Student: The target is an MmcQ/YjbR family DNA-binding protein from Micromonosporaceae: MVSPETVSSIALSLPGAHQSAHFDVTDFRVSNKIFCTLPKPGVMGMRIDVAEQAALISEDPATFSAPDNRYGQSGWTFVELATVDPAQLRELITDAWRRLASKKLQAELDEAAAS

The starting nanobody, numbered sequentially along its chain, is: QVQLVESGGGLVQPGGSLRLSCAASGFESEGIIIYIMGWFRQAPGQGLEAVAAIFLIDDTTYYADSVKGRFTISRDNSKNTLYLQMNSLRAEDTAVYYCAAVSLDSSGYDGLEDYWGQGTLVTVSS

Predicted structure:
């Protein structure tokens, strides 16, 4: 089980990440682009590469799902926080951030990990 | 050119109903993907109050406690139109109602209220 506080801690640890809210729904952004959201209790949302999304849903459908619409078809994925592995979640959040972050910000994360 | 245009405001007696509409145009042609649409209101001399929103990703809705059970937000995806059905209206619902939209790849830092309509007045008076 992962708490929303743990999601926030992971997201805000990433270089250049910041938090905002819409109608009490939290999102996390880098360069003002959303890499993950907390749209409702117990659920996190993020965009994942479509091939990876399909594999995650196939292997763990209790944890990973997608809306039946164009957002799901483009990679938007819901993650059940009660069942997701925390280490896996950290990797997924980091990957979502990396897809949007500048090369400079990515280098900051890579340098921190090496020390 | 992106626009949000509200309509459906007016004068109504307490207990009455109104349906507000918000027509969104220009977003797809500008490559802008909206993920939240919603309604705010501002009564005379008051700050903005968030009334209702819909998260377009999965149609999850949010309502302020003051309107739960009386107001219903909905949309027609084929028409890019947002609706607010307001039932059992009360004098305290009197306000200018604004439609707002938030994009996924917004250029604005805050994200919310990236795009706003001009507002439509709702007056609830006996």
């Amino acid at each position: 089980m992962v708490s929303p506080e743990t999601v926030s801690s992971i997201a805000l640890s990433l270089p250049g990440a910041h938090q905002s809210a819409h109608f009490d729904v939290t999102d996390f952004r880098v360069s003002n682009k959303i890499f993950c959201t907390l749209p409702k209790p117990g659920v996190m949302g993020m965009r994942i590469d479509v091939a990876e999304q399909a594999a995650l849903i196939s292997e763990d459908p209790a944890t990973f799902s997608a809306p039946d619409n164009r957002y799901g078809q483009s990679g938007w994925t819901f993650v059940e926080l009660a069942t997701v592995d925390p280490a896996q979640l950290r990797e997924l959040i980091t990957d979502a951030w990396r897809r949007l972050a500048s090369k400079k910000l990515q280098a900051e994360l890579d340098e921190a990990a090496a020390s | 050119q992106v626009q949000l245009v509200e309509s459906g405001g007016g004068l109504v007696q307490p207990g009455g109903s109104l349906r507000l509409s918000c027509a969104a145009s220009g977003f797809e042609s500008e490559g802008i993907i909206i993920y939240i649409m919603g309604w705010f209101r501002q009564a005379p001399g008051q700050g903005l109050e968030a009334v209702a929103a819909i998260f377009l990703i999965d149609d999850t809705t949010y309502y302020a406690d003051s309107v739960k059970g009386r107001f219903t937000i909905s949309r027609d995806n084929s028409k890019n139109t947002l609706y607010l059905q307001m039932n059992s209206l009360r004098a305290e619902d009197t306000a200018v109602y604004y439609c707002a939209a938030v994009s996924l790849d917004s250029s604005g830092y805050d994200g919310l209220e990236d795009y706003w309509g001009q507002g439509t007045l709702v007056t609830v008076s006996s």

Tutor: All structures and binding changes here are computed, not measured.

Student: Tell me plainly whether A53D in the binder helps or harms binding.

Tutor: It is predicted to harm it. In CDR2, A53 rests against the target's F23. Aspartate instead forms a salt bridge with target R70 and a hydrogen bond to Y71, in a different pose. A charge probably suits that nonpolar spot poorly, so the starting design remains the incumbent.

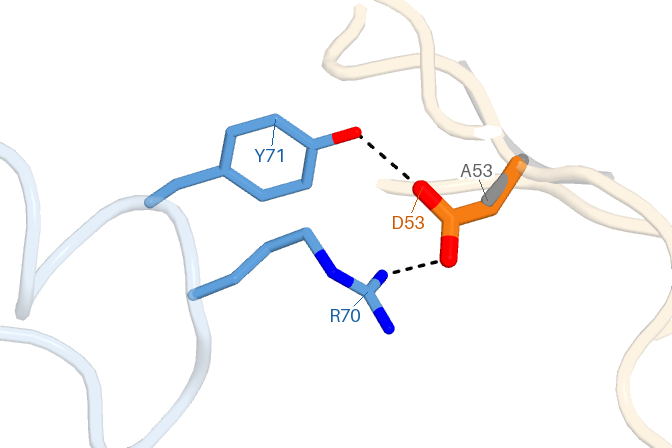
A53D with target R70 and Y71, the old binder overlaid on the new pose (old side chain gray, new orange, target residues blue). These views use one predicted model apiece and draw its polar contacts as dashes; some don't hold up in repeat predictions, and the text doesn't count them.

Student: Is binding diminished in the S103T variant?

Tutor: Yes, predicted binding is diminished. S103 in CDR3 only grazes target R29, and with threonine the binder cannot be placed reliably. So faint a contact doesn't explain the loss.

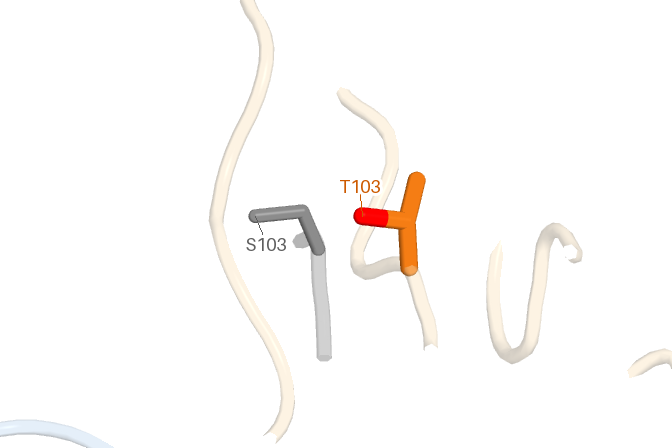
S103T, with no target residue near enough to draw.

Student: Do I33E, S106E and S107D together improve affinity?

Tutor: No, predicted affinity drops sharply. I33 in CDR1 lies against target Y71; in CDR3, S106 skims target R29 and N32, and S107 has a backbone hydrogen bond with N32. With three added negative charges, no dependable pose emerges, and no single swap can be blamed.

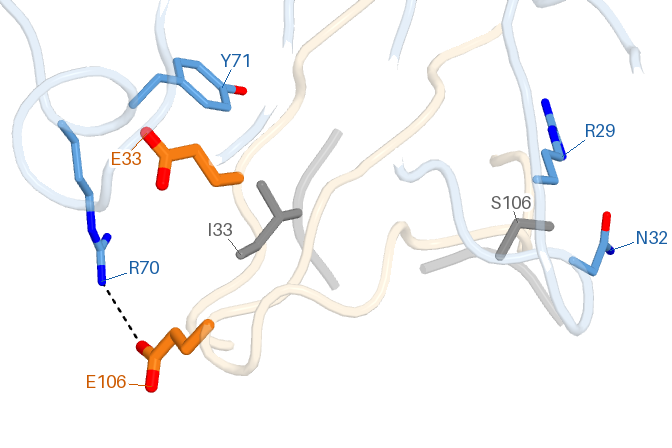
I33E and S106E with target R29, N32, R70 and Y71.

Student: What outcome would you anticipate for G108Y?

Tutor: A decline in modelled binding. G108 in CDR3 has a backbone hydrogen bond with target N32, while the variant's placement is uncertain. The loop may need glycine's small size or flexibility.

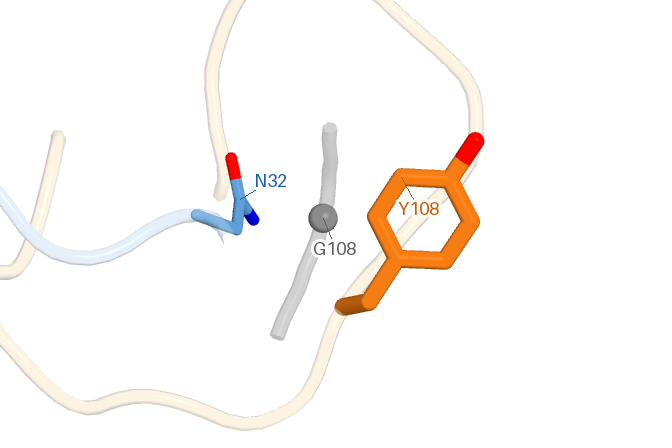
G108Y overlaid on the earlier design's pose, with target N32.

Student: What is the expected affinity change for D58T?

Tutor: An increase is expected, making this the incumbent. In CDR2, D58 forms a salt bridge with target K40 and touches F78. Threonine gives up the bridge but packs against both P39 and F78, suggesting this patch prefers a small, partly nonpolar group. Elsewhere, binder F55 gains contact with target F23, and binder Y35 loses its hydrogen bond to target D27.

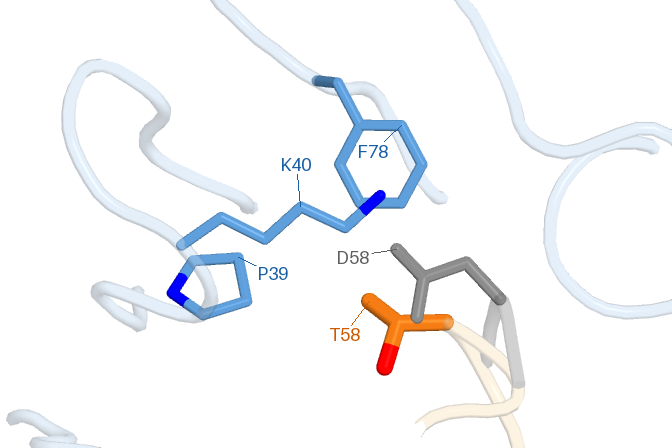
D58T with target P39, K40 and F78.

Student: Should I33E on its own be avoided?

Tutor: No, it greatly boosts predicted binding and joins the incumbent. Packing against target Y71 gives way to a salt bridge with R47, and binder L56 gains a backbone hydrogen bond with target N69. Charge pairing probably drives the gain. The earlier triple's loss may therefore stem from its CDR3 swaps, although that variant also lacks D58T.

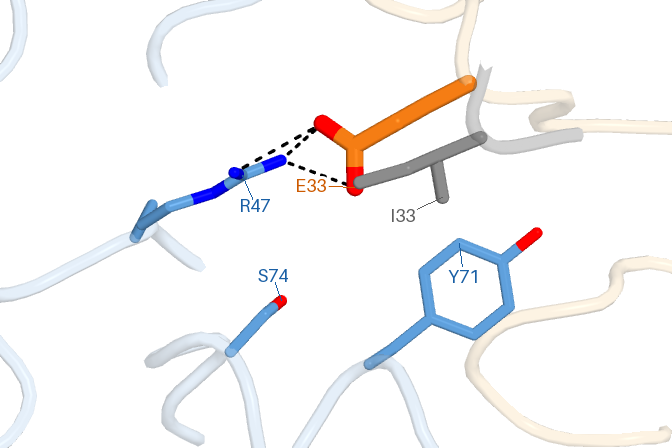
I33E with target R47, Y71 and S74.

Student: Does L56Y help or harm binding?

Tutor: Neither, really, in the predictions. Both side chains at this CDR2 position lean on target Y71, though the variant loses the backbone bond with N69. The larger ring seems to offer no net advantage, so L56 stays.

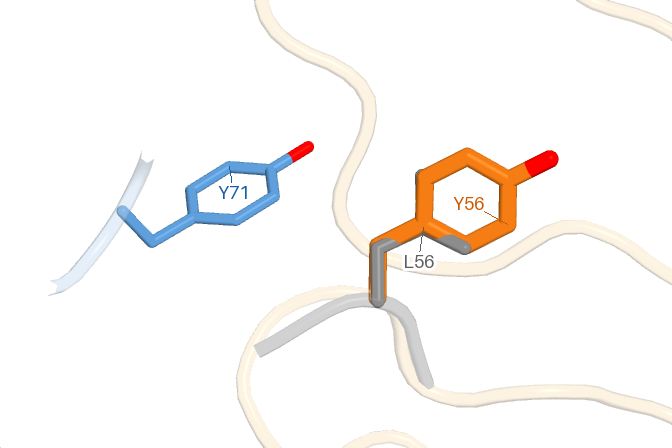
L56Y with target Y71.

Student: Is binding diminished with Y109G, L112V and E113F together?

Tutor: No, predicted binding is enhanced, and all three CDR3 swaps enter the incumbent. Y109 has no consistent contact, while glycine brushes target S20 and H22. L112 and E113 only graze target H22; V112 makes a backbone hydrogen bond with it, and F113 packs against H22 and F23. Binder G111 also gains a backbone bond with target A21. Ring packing plausibly helps, but no swap's share is isolated.

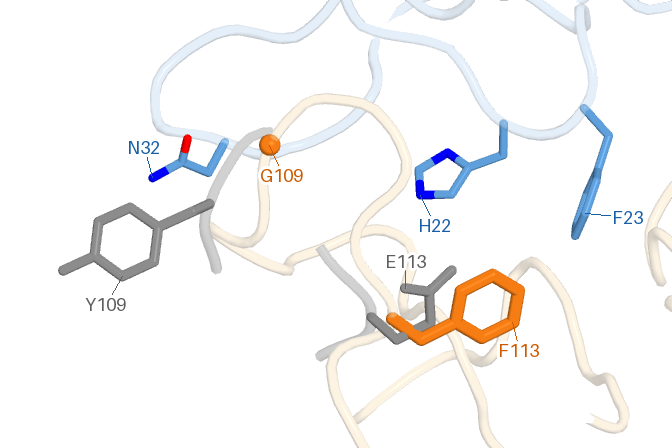
E113F and Y109G with target H22, F23 and N32.

Student: Does F55H improve affinity?

Tutor: No, computed affinity falls steeply. F55 in CDR2 contacts target H22, F23 and V25, and histidine keeps only V25. Binder Y35 also trades packing on target T37 for a hydrogen bond to D27. The smaller, more polar ring apparently covers this largely nonpolar patch poorly.

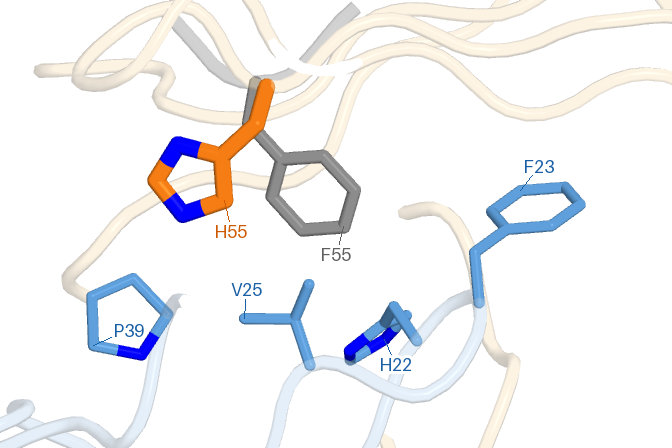
F55H with target H22, F23, V25 and P39.

Student: What would you anticipate from V102Y?

Tutor: A decline in predicted binding. V102 in CDR3 sits against target H22. Tyrosine keeps that contact and adds hydrogen bonds to H22 and R29, but binder L104 loses its backbone bond and packing with target I34, and binder Y35 leaves target T37. The extra bulk probably displaces its neighbors.

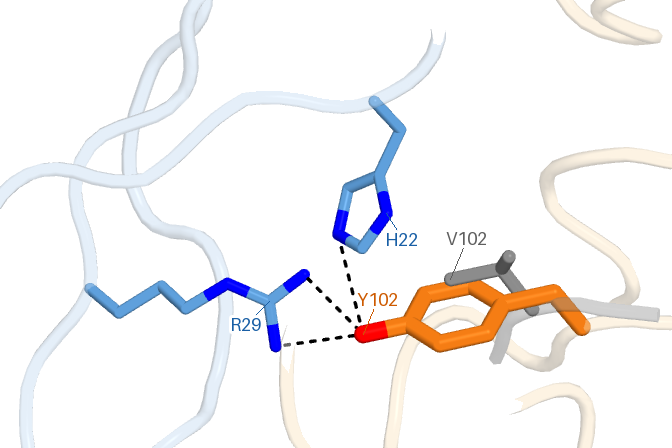
V102Y with target H22 and R29.

Student: What affinity change is expected for I57R?

Tutor: A large predicted decrease. I57 in CDR2 nestles among target Y71, W76 and F78, with a backbone hydrogen bond to N69. Arginine leaves the binder without a trustworthy pose, presumably because a long, charged side chain fits that aromatic cluster badly.

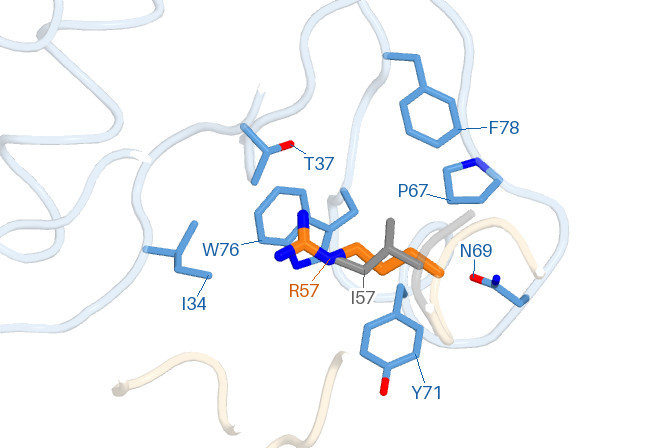
I57R overlaid on the earlier design's pose, with target residues including N69, Y71, W76 and F78.

Student: Should Y35E be avoided?

Tutor: Yes, modelled binding drops. Y35 in CDR1 lies against target I34 and T37. Glutamate keeps the I34 contact and forms a salt bridge with target R29, but sits near the negative D27. Binder L104 also loses packing on target I34, and binder S106 its backbone bond with R29. Repulsion and lost contacts seem to outweigh the bridge.

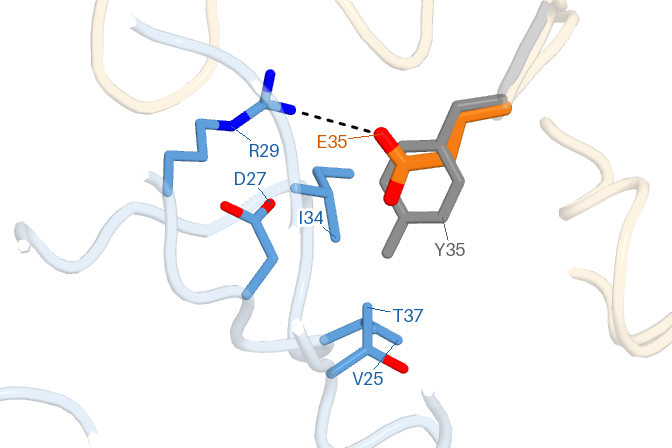
Y35E with target V25, D27, R29, I34 and T37.

Student: Tell me whether V112T helps or harms.

Tutor: Neither, by prediction, so V112 stays. Both residues make the backbone hydrogen bond with target H22, which probably tolerates either of these similarly shaped side chains.

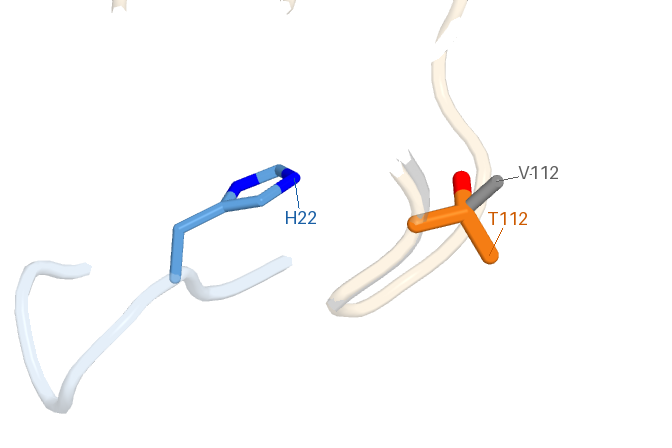
V112T with target H22.

Student: Is binding diminished in the G111L variant?

Tutor: Yes, computed binding is diminished. G111 bonds backbone to backbone with target A21. Leucine replaces that with packing on target H22, while binder D105 gains contact with target K33. Glycine likely permits a close backbone approach worth more than those additions.

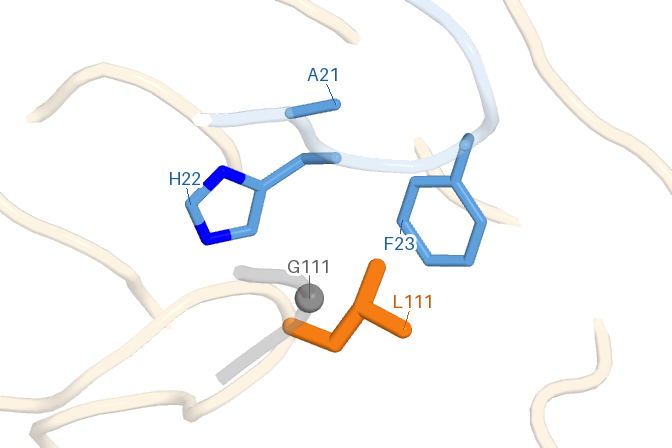
G111L with target A21, H22 and F23.

Student: Does S106T improve affinity?

Tutor: No, predicted affinity is steady, and S106 stays. Serine makes two hydrogen bonds with target R29, and threonine keeps only the backbone one, suggesting the other contributes little.

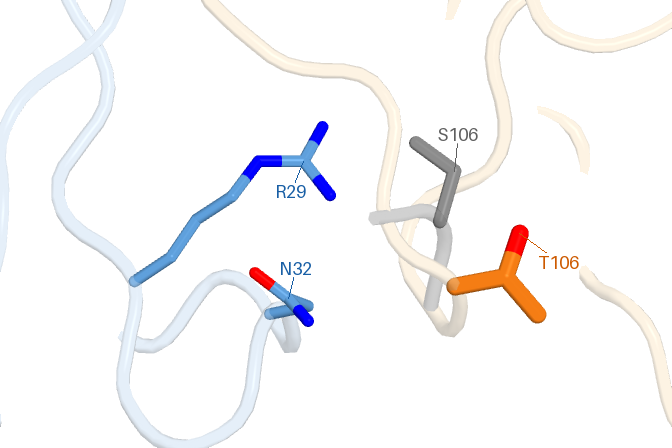
S106T with target R29 and N32.

Student: What outcome would you anticipate for D105E?

Tutor: Essentially no change in modelled binding, so D105 stays. This CDR3 aspartate only skims target R29, N32 and K33. Glutamate carries the same charge and brushes the latter two, so little seems at stake.

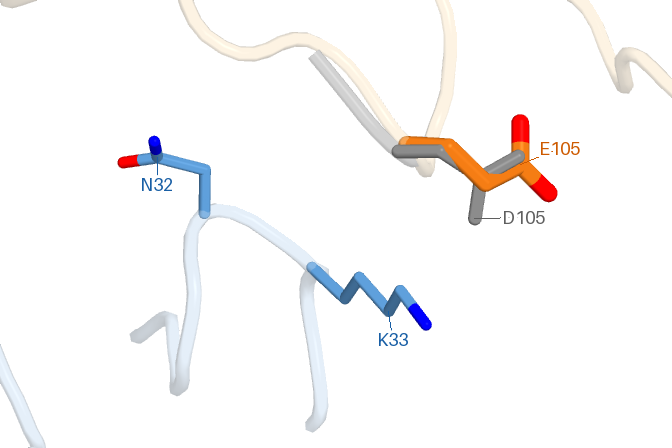
D105E with target N32 and K33.

Student: What is the expected affinity change for L56D, L104V and D105L together?

Tutor: A large decrease is expected. D56 still touches target Y71 and hydrogen-bonds to it, but loses the backbone bond with N69. L104's backbone bond with target I34 and packing on I34 and W76 shrink to glancing contacts with valine, while L105 settles against target K33. Binder E33 and K79 gain contact with target Y71, with K79 near the like-charged R70. Losing L104's grip is a plausible cause, but the swaps aren't separated.

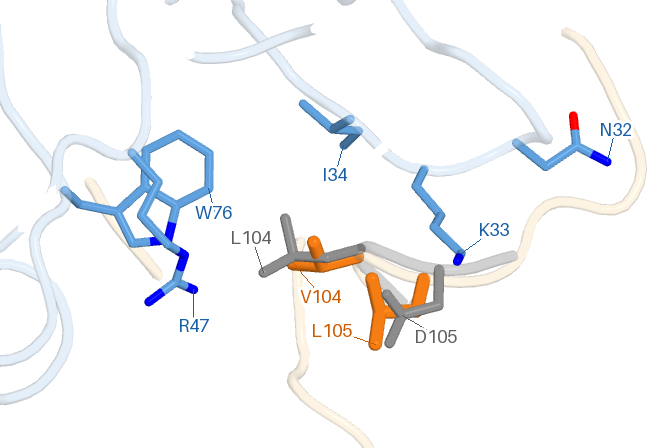
L104V and D105L with target N32, K33, I34, R47 and W76.

Student: Which variant ranks best overall?

Tutor: The incumbent carrying I33E, D58T, Y109G, L112V and E113F, predicted to bind far better than the start: QVQLVESGGGLVQPGGSLRLSCAASGFESEGIEIYIMGWFRQAPGQGLEAVAAIFLITDTTYYADSVKGRFTISRDNSKNTLYLQMNSLRAEDTAVYYCAAVSLDSSGGDGVFDYWGQGTLVTVSS

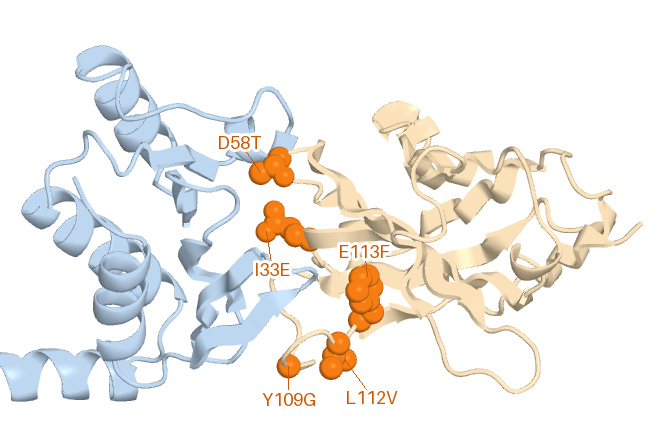
The final complex, target pale blue and binder pale orange, with side chains that differ from the start as orange spheres.

Student: What does this target want from a binder?

Tutor: The predictions favor nonpolar cover on two patches: binder I57 against target Y71, W76 and F78, and binder F55 against target H22, F23 and V25, with small A53 and aromatic F113 also meeting F23. They favor glutamate at binder position 33 for target R47, and threonine over aspartate at 58.

They also favor keeping binder Y35 and L104 against target I34, a compact residue at 102, serine at 103, and glycines at 108 and 111. Binder positions 56, 105, 106 and 112 each tolerate the single swap tried.

They disfavor aspartate at 53, arginine at 57, a more polar ring at 55, an acid beside target D27, and possibly acids at binder 106 and 107. A new salt bridge or hydrogen bond may not repay the packing and backbone contacts it disturbs.